Researcher: The target is a CheY-like chemotaxis protein from Silvimonas: MNADRLSILYVEDNEMLRATIVEYLEEMSLPVTPVASAEDALERLARQHFDVLLTDVSLPGRSGMDLGRDALTLYPDIHLIISTGHDVSGFVQNMPNTQCLPKPFDLDDIDAVLNNIRQALAERA

The starting binder is a nanobody: QLQLVESGGGLVQAGGSMRLSCAASRNFRILFWGWHRQAPGKQRELVAKIIRTRTSYADSVKGRFTISRDNTKNTVYLQMNSLKVEDTAVYYCAAIGRASLEDYWGQGTQVTVSS

This is the structural model for those sequences.
């Protein structure tokens, strides 16, 4: 809802990458909730709304794609950013509010996908 | 292409000190430095990290170990004081670069603390 303070649920099992990205998002004053698994992400989604789900596809247990579908069922207006090393364009083309973040990516790529969401929210306001 | 070169390991008596160093290849911006260790029969654990300016430590080493960096040399250090036998492990340097958000690892250096 607030385009300047997007609340982000960030799902990443790599501890070092997770810590690095969390630090970046916090420096940009974005509220981020990091979790290491799809199961933990679903527990958080059951308890609160997030503007953005940023998830790696390759997670222990359930995949980030399954998580994204579950998140859209719970919150049809949630924005998804799916990070993957594989081409998933055909799989995500029927998923609303979804962007891919291909690996490898840098911090500017994160900025770009977040700005797309900000623009979409501003146009609805 | 990021190469990490570790140095400073070896044998030290309990209660002693040791400093590990890890240098990255030229022209690389490092966002995350970490030191991990793996003792025989145990899983690798993160011991210390520095992300930009913030440091953090595993509970087992707080107050004894200090991570620091020298950006002009593209080097991270681990100062280890009041060493204990349970600190015996292979120590690995790890980094995340700005240009590609991937983790890179050194080959590891053995630290052995004798009683």
């Amino acid at each position: 809802m607030n385009a300047d303070r997007l609340s982000i649920l960030y799902v990443e099992d790599n501890e070092m990458l997770r810590a690095t990205i969390v630090e970046y998002l916090e420096e940009m004053s974005l509220p981020v909730t990091p979790v290491a698994s799809a199961e933990d992400a679903l527990e958080r989604l059951a308890r609160q709304h997030f503007d953005v789900l940023l998830t790696d596809v390759s997670l222990p247990g359930r995949s980030g794609m399954d998580l994204g579908r579950d998140a859209l069922t719970l919150y049809p207006d949630i924005h998804l950013i799916i990070s993957t090393g594989h081409d998933v364009s055909g799989f995500v083309q029927n998923m609303p509010n979804t962007q891919c973040l291909p690996k490898p990516f840098d911090l500017d790529d994160i900025d770009a996908v977040l700005n797309n969401i900000r623009q979409a929210l501003a146009e609805r306001a | 292409q990021l190469q990490l070169v570790e140095s400073g390991g070896g044998l030290v008596q309990a209660g002693g000190s040791m400093r590990l160093s890890c240098a990255a290849s030229r022209n690389f911006r490092i966002l995350f430095w970490g030191w991990h260790r793996q003792a025989p029969g145990k899983q690798r654990e993160l011991v210390a990290k520095i992300i930009r300016t913030r440091t953090s430590y595993a509970d087992s080493v707080k107050g004894r170990f200090t991570i620091s960096r020298d950006n002009t040399k593209n080097t991270v250090y681990l100062q280890m004081n009041s060493l204990k036998v349970e600190d015996t492990a292979v120590y690995y340097c790890a980094a995340i670069g700005r240009a590609s958000l991937e983790d890179y690892w050194g080959q590891g250096t053995q630290v052995t603390v004798s009683s």

How does it sit, numbering each chain sequentially?

Modeller: All structures and outcomes here are computed, with no experimental check. The binder's Phe32, His36, Ala94, Ile96, Asp103 and Trp105 surround Met16 on a target helix. CDR2 meets that helix's glutamates, while CDR3 lies along the target's Pro104 to Leu107. Each candidate changes the best binder so far, the parent sequence.

Researcher: Ala99 grazes target Asp106, and Ser100 grazes target Pro104 and Phe105. With Ala99Arg and Ser100Arg, do we lose predicted affinity?

Modeller: No, we are predicted to gain it, and both changes carry forward. Arg99 rests against target Asp106, while Arg100 covers target Pro104 and makes a backbone hydrogen bond with Asp106. Longer, positive side chains probably suit this acidic spot.

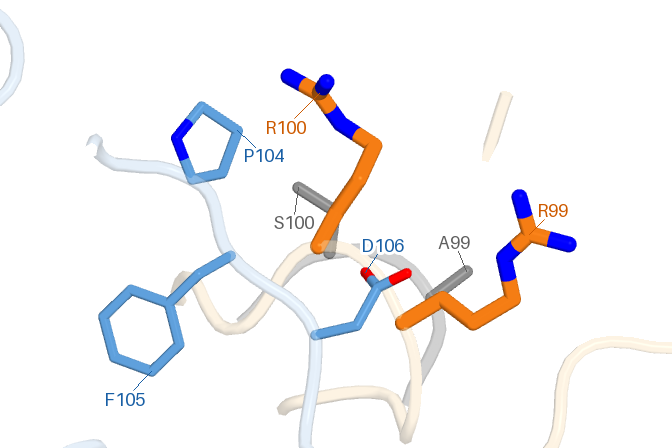
Ala99Arg and Ser100Arg, with old side chains gray, new ones orange, and target Pro104, Phe105 and Asp106 blue. Dashes in these pictures mark polar contacts in a single prediction; the text counts only contacts that most of the models share.

Researcher: Ile96 touches target Met16, Leu17 and Thr20; Leu101 touches target Phe105 through Leu107. Which is predicted to bind more tightly, Ile96Tyr with Leu101Phe or the parent sequence?

Modeller: The parent sequence, by far. The candidate has no reliable placement, perhaps because the rings crowd the interface.

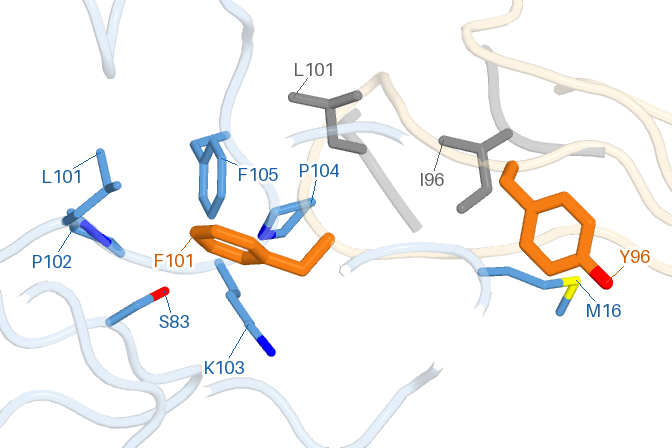
Ile96Tyr and Leu101Phe, overlaid on the parent sequence's pose, near target Met16, Pro104 and Phe105.

Researcher: Arg98 lies against target Leu107, and Arg100 against target Pro104. Do Arg98Val and Arg100Trp hurt or help?

Modeller: They hurt predicted binding. Trp100 keeps the arginine's contacts, but Val98 only skims the target. Lost reach or positive charge may be responsible.

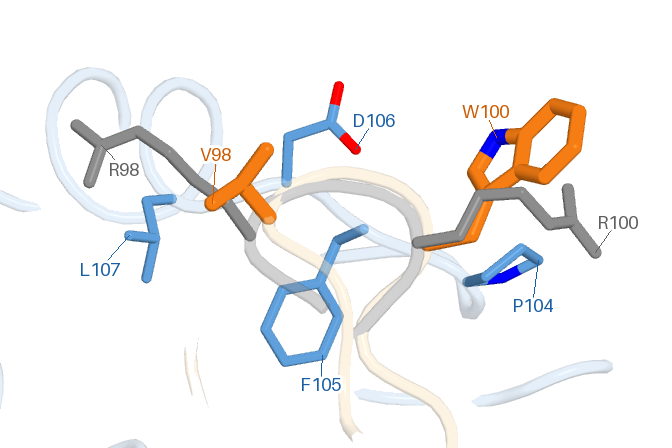
Arg98Val and Arg100Trp beside target Pro104 through Leu107.

Researcher: Arg100 hydrogen-bonds to target Asp106, and Asp103 to target Asn14. Do Arg100Thr and Asp103Ser cost affinity?

Modeller: Yes, predicted affinity falls steeply. The new residues still touch target Pro104 and Met16, but both bonds vanish, as does Leu101's backbone bond with target Phe105. CDR3 may be less well anchored.

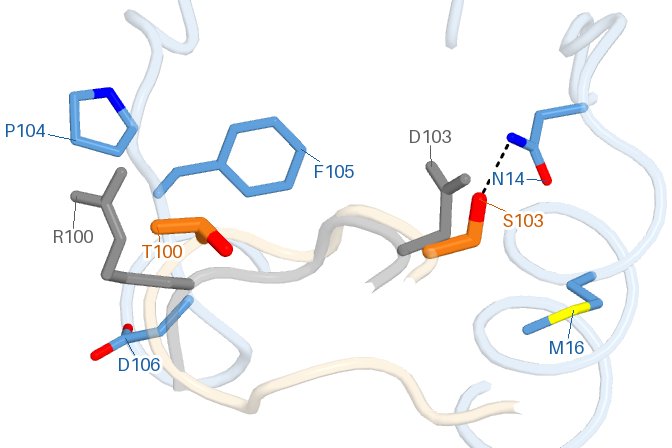
Arg100Thr and Asp103Ser near target Asn14, Met16, Pro104 and Asp106.

Researcher: Compare Asp103Asn alone with the parent sequence, whose aspartate meets target Asn14 and Met16. Which binds more tightly?

Modeller: The parent sequence is predicted to, by a wide margin. Asn103 keeps the Met16 contact but loses the hydrogen bond to Asn14. Since size hardly changes, the uncompensated loss of that bond or the charge is a plausible cause.

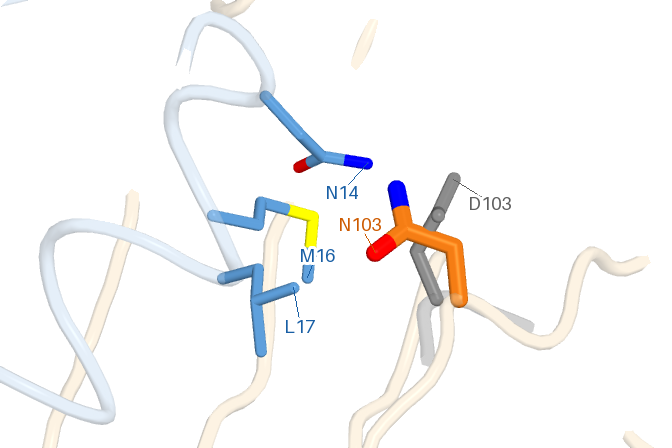
Asp103Asn beside target Asn14, Met16 and Leu17.

Researcher: Leu101 lies along target Phe105 through Leu107, pairing backbones with Phe105. Does Leu101Phe alone hurt or help?

Modeller: It badly hurts predicted binding, leaving no dependable pose. Both side chains are hydrophobic, so the ring's size or shape is the likely problem.

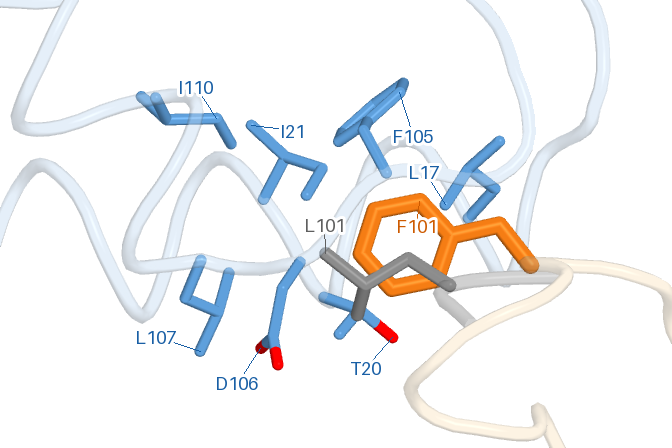
Leu101Phe among target Leu17, Ile21, Phe105 and Leu107.

Researcher: Phe32 touches target Met16, and Leu101 that same target stretch. With Phe32Val and Leu101Asn, do we lose affinity?

Modeller: Yes, expected affinity drops sharply, and the pose is uncertain. Shrinking one hydrophobic side chain and making another polar could each contribute.

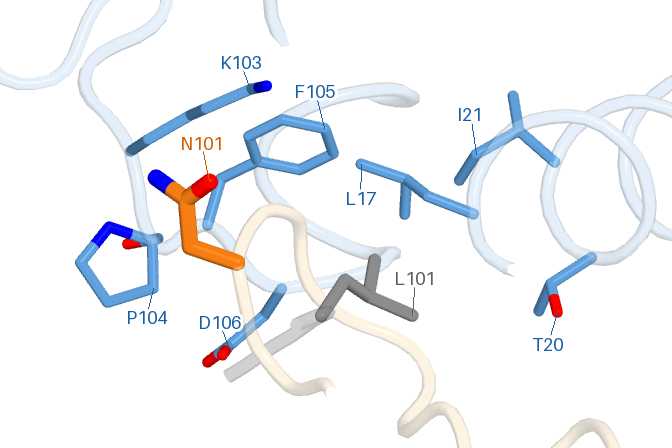
Leu101Asn, overlaid on the parent sequence's pose, near target Leu17, Ile21 and Phe105.

Researcher: In CDR2, Ile51 touches target Ala19 and Glu23. Which binds more tightly, Ile51Val or the parent sequence?

Modeller: Ile51Val is predicted to, and it carries forward. Valine keeps both contacts, while Arg52 loses a salt bridge to target Glu23. The contacts don't explain the gain.

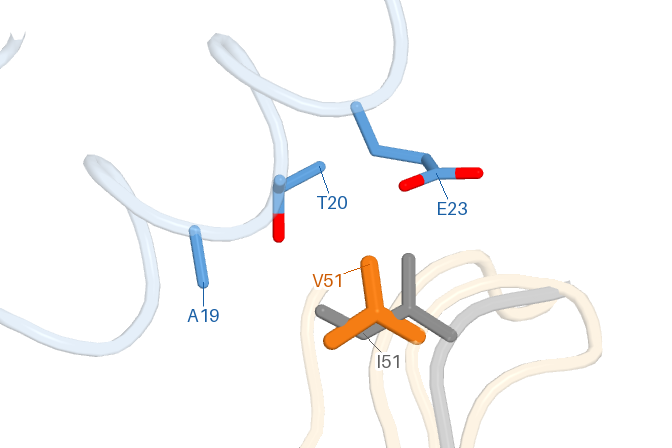
Ile51Val beside target Ala19, Thr20 and Glu23.

Researcher: Phe32 in CDR1 rests on target Met16 and Ala19; Thr53 has no consistent partner. Do Phe32Tyr and Thr53Arg hurt or help?

Modeller: They help predicted binding, and both are kept. Tyr32 preserves the ring's contacts and hydrogen-bonds to target Glu15, which also gains a salt bridge from binder Lys49. Arg53 finds no steady partner, though its charge may suit the acidic helix.

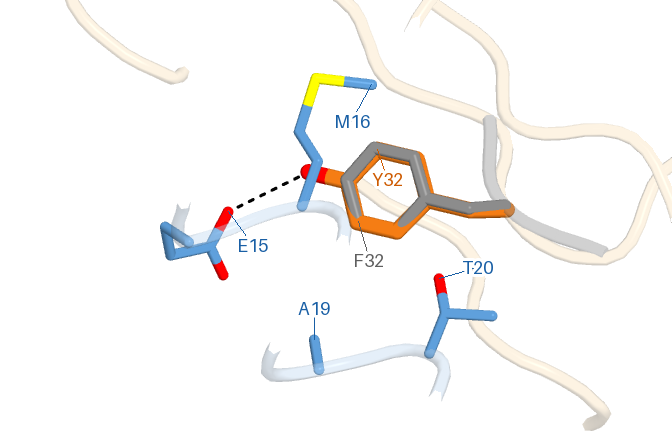
Phe32Tyr near target Glu15, Met16 and Ala19.

Researcher: Tyr32 bonds to target Glu15, and Arg100 to target Asp106. Do the reversions Tyr32Phe and Arg100Ser cost affinity?

Modeller: Yes, computed affinity falls. Both bonds and Lys49's salt bridge disappear, and Ser100 merely brushes the target loop. Either reversion could be responsible.

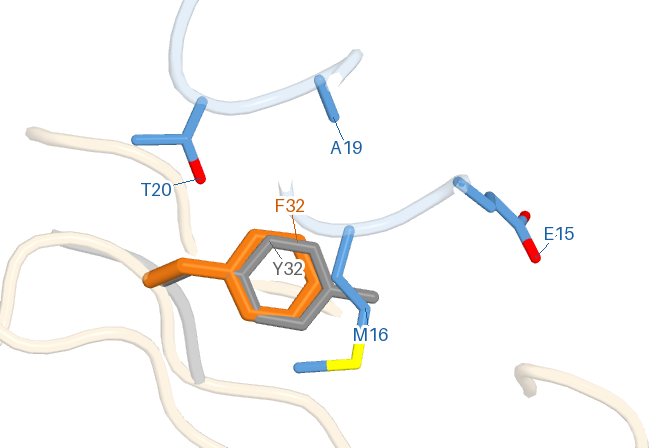
Tyr32Phe near target Glu15, Met16 and Ala19.

Researcher: Leu31 touches target Thr20, and Arg100 target Pro104. How does Leu31Ile with Arg100Trp compare with the parent sequence?

Modeller: The parent sequence is predicted to bind more tightly. Ile31 adds target Leu107 and Trp100 keeps the existing contacts, but Tyr32 loses its hydrogen bond. That, or the lost charge near target Asp106, may outweigh the added packing.

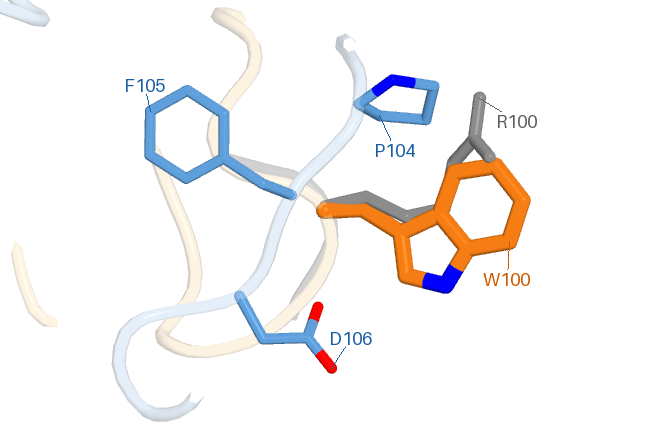
Arg100Trp beside target Pro104, Phe105 and Asp106.

Researcher: Arg52 forms a salt bridge with target Glu27; Asp103 meets target Asn14 and Met16. Do Arg52Leu and Asp103Pro hurt or help?

Modeller: They help modelled binding, and both join the parent sequence. Leu52 lies across target Glu23, Tyr24 and Glu27, while Arg53 takes over the salt bridge. Pro103 touches target Met16 without bonding to Asn14, and the links to target Glu15 go too. Proline's rigidity or leucine's packing may compensate, but their effects aren't separable.

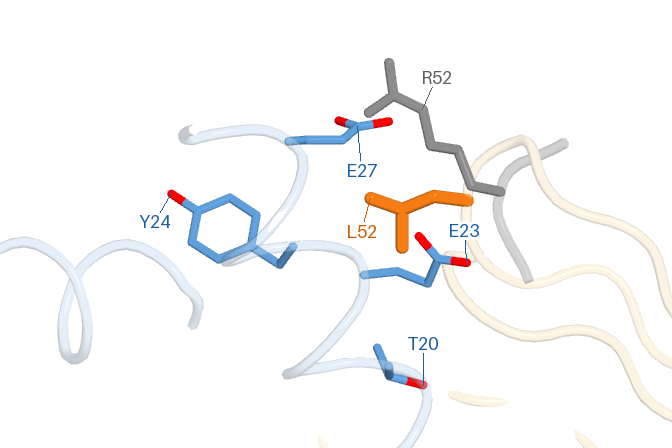
Arg52Leu beside target Glu23, Tyr24 and Glu27.

Researcher: Val51 touches target Ala19, Thr20 and Glu23; Arg53 pairs with target Glu27. With Val51Leu and Arg53Tyr, do we lose affinity?

Modeller: Yes, predicted affinity falls. Leu51 has the same neighbours, but Tyr53 makes no lasting contact and Leu52 leaves target Tyr24. The lost salt bridge or extra bulk at 51 may be to blame.

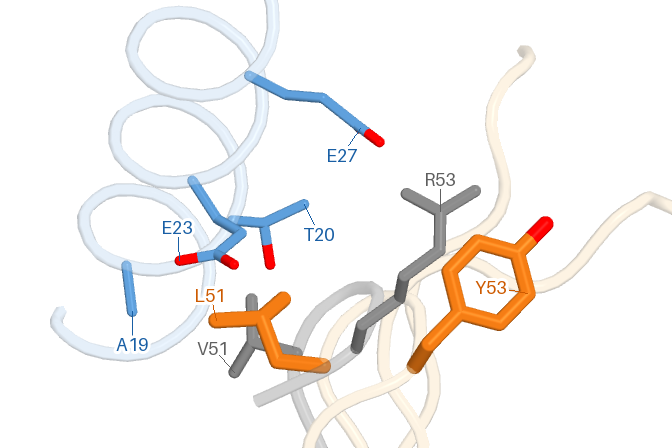
Val51Leu and Arg53Tyr near target Ala19, Glu23 and Glu27.

Researcher: Leu31 touches target Thr20 and Leu107; Ile96 touches target Met16 and Leu17. Which binds more tightly, Leu31Tyr with Ile96Val or the parent sequence?

Modeller: The predictions favor the parent sequence. Tyr31 reaches target Tyr24 and Val96 adds target Thr20, but Leu52 loses Tyr24. The new ring may displace a more useful contact.

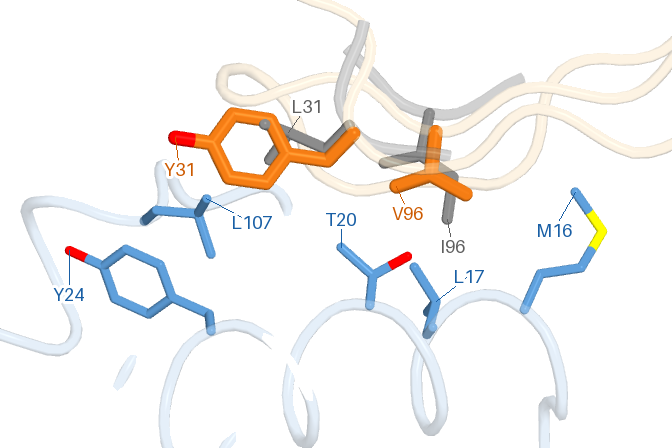
Leu31Tyr and Ile96Val among target Met16, Thr20, Tyr24 and Leu107.

Researcher: Ala94 in CDR3 sits against target Met16. Does Ala94Met hurt or help?

Modeller: It hurts predicted binding. Met94 keeps that contact and CDR3 gains backbone bonds, but Ile96 loses target Leu17. The longer side chain probably disturbs the neighbouring fit.

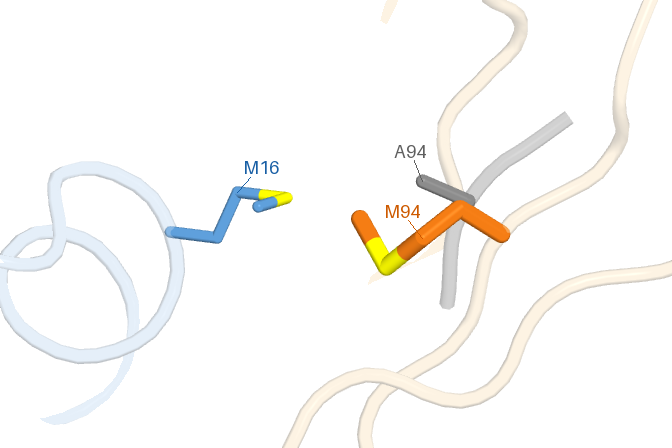
Ala94Met beside target Met16.

Researcher: Arg100 covers target Pro104; Leu101 touches target Leu17 and Phe105 through Leu107. Do Arg100His and Leu101Ile cost affinity?

Modeller: No, predicted affinity is about the same, and the parent sequence stays. His100 adds a backbone bond with target Phe105, while Ile101 trades target Leu17 for Ile21. An aliphatic side chain of leucine's size seems acceptable here.

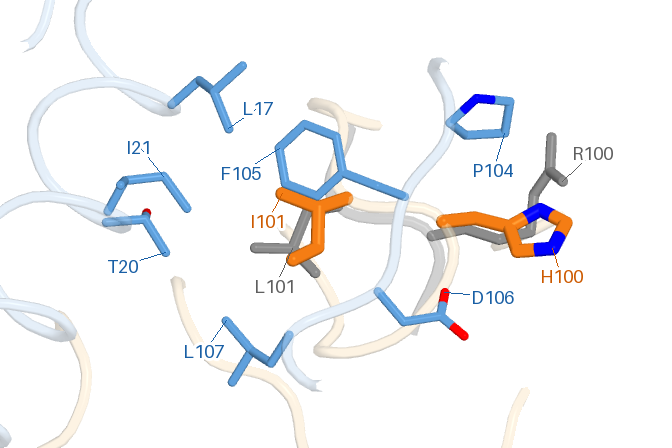
Arg100His and Leu101Ile near target Leu17, Ile21, Pro104 and Phe105.

Researcher: Arg53 pairs with target Glu27, and Ile96 touches target Met16 and Leu17. Do Arg53Tyr and Ile96Met hurt or help?

Modeller: They greatly hurt predicted binding. Met96 adds target Thr20, but Tyr53 hardly reaches Glu27 and Leu52 loses it. The missing salt bridge and methionine's flexibility may both matter.

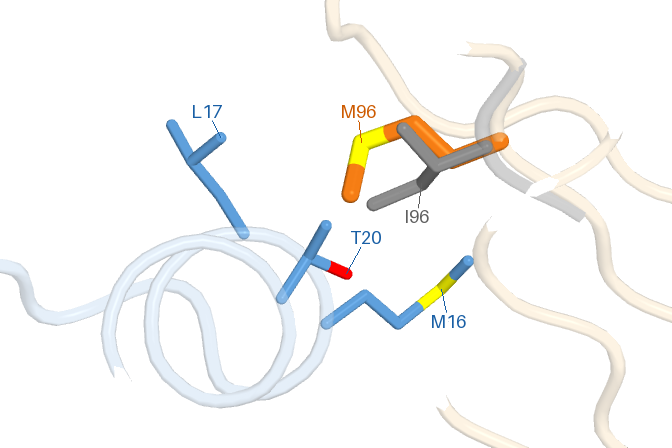
Ile96Met beside target Met16, Leu17 and Thr20.

Researcher: Which design comes out best overall?

Modeller: The one carrying Phe32Tyr, Ile51Val, Arg52Leu, Thr53Arg, Ala99Arg, Ser100Arg and Asp103Pro. It has a confidently modelled interface and is predicted to bind far better than the start: QLQLVESGGGLVQAGGSMRLSCAASRNFRILYWGWHRQAPGKQRELVAKIVLRRTSYADSVKGRFTISRDNTKNTVYLQMNSLKVEDTAVYYCAAIGRRRLEPYWGQGTQVTVSS

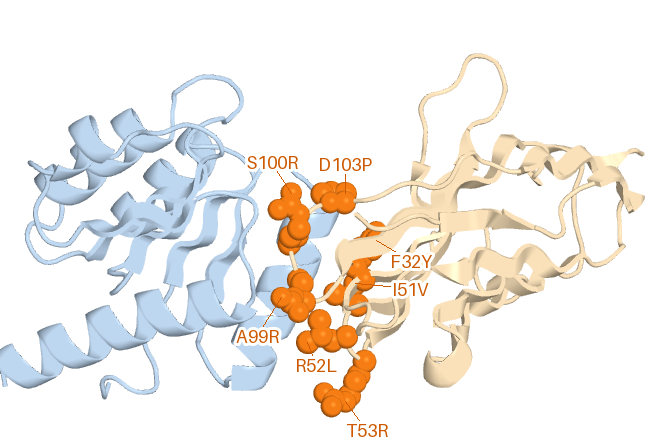
The final complex, with the target pale blue, the binder pale orange and changed side chains as orange spheres.

Researcher: What does this target want from a binder?

Modeller: The predictions favor a close hydrophobic fit around target Met16, supplied by an aromatic residue at binder position 32, a small one at 94, Ile96, Pro103 and Trp105. Along the helix, they favor compact Val51 and hydrophobic Leu52, with Arg53 and Arg54 facing target Glu27 and Glu23. At the target loop, they favor arginines near Asp106 and leucine, or perhaps isoleucine, at binder position 101, pairing backbones with target Phe105.

They argue against phenylalanine at 101, methionine at 94 and asparagine at 103. Replacing Leu31, Arg53 or Ile96, or putting tryptophan at 100, also looks unfavorable, though these warnings, like many of the preferences, rest on paired changes.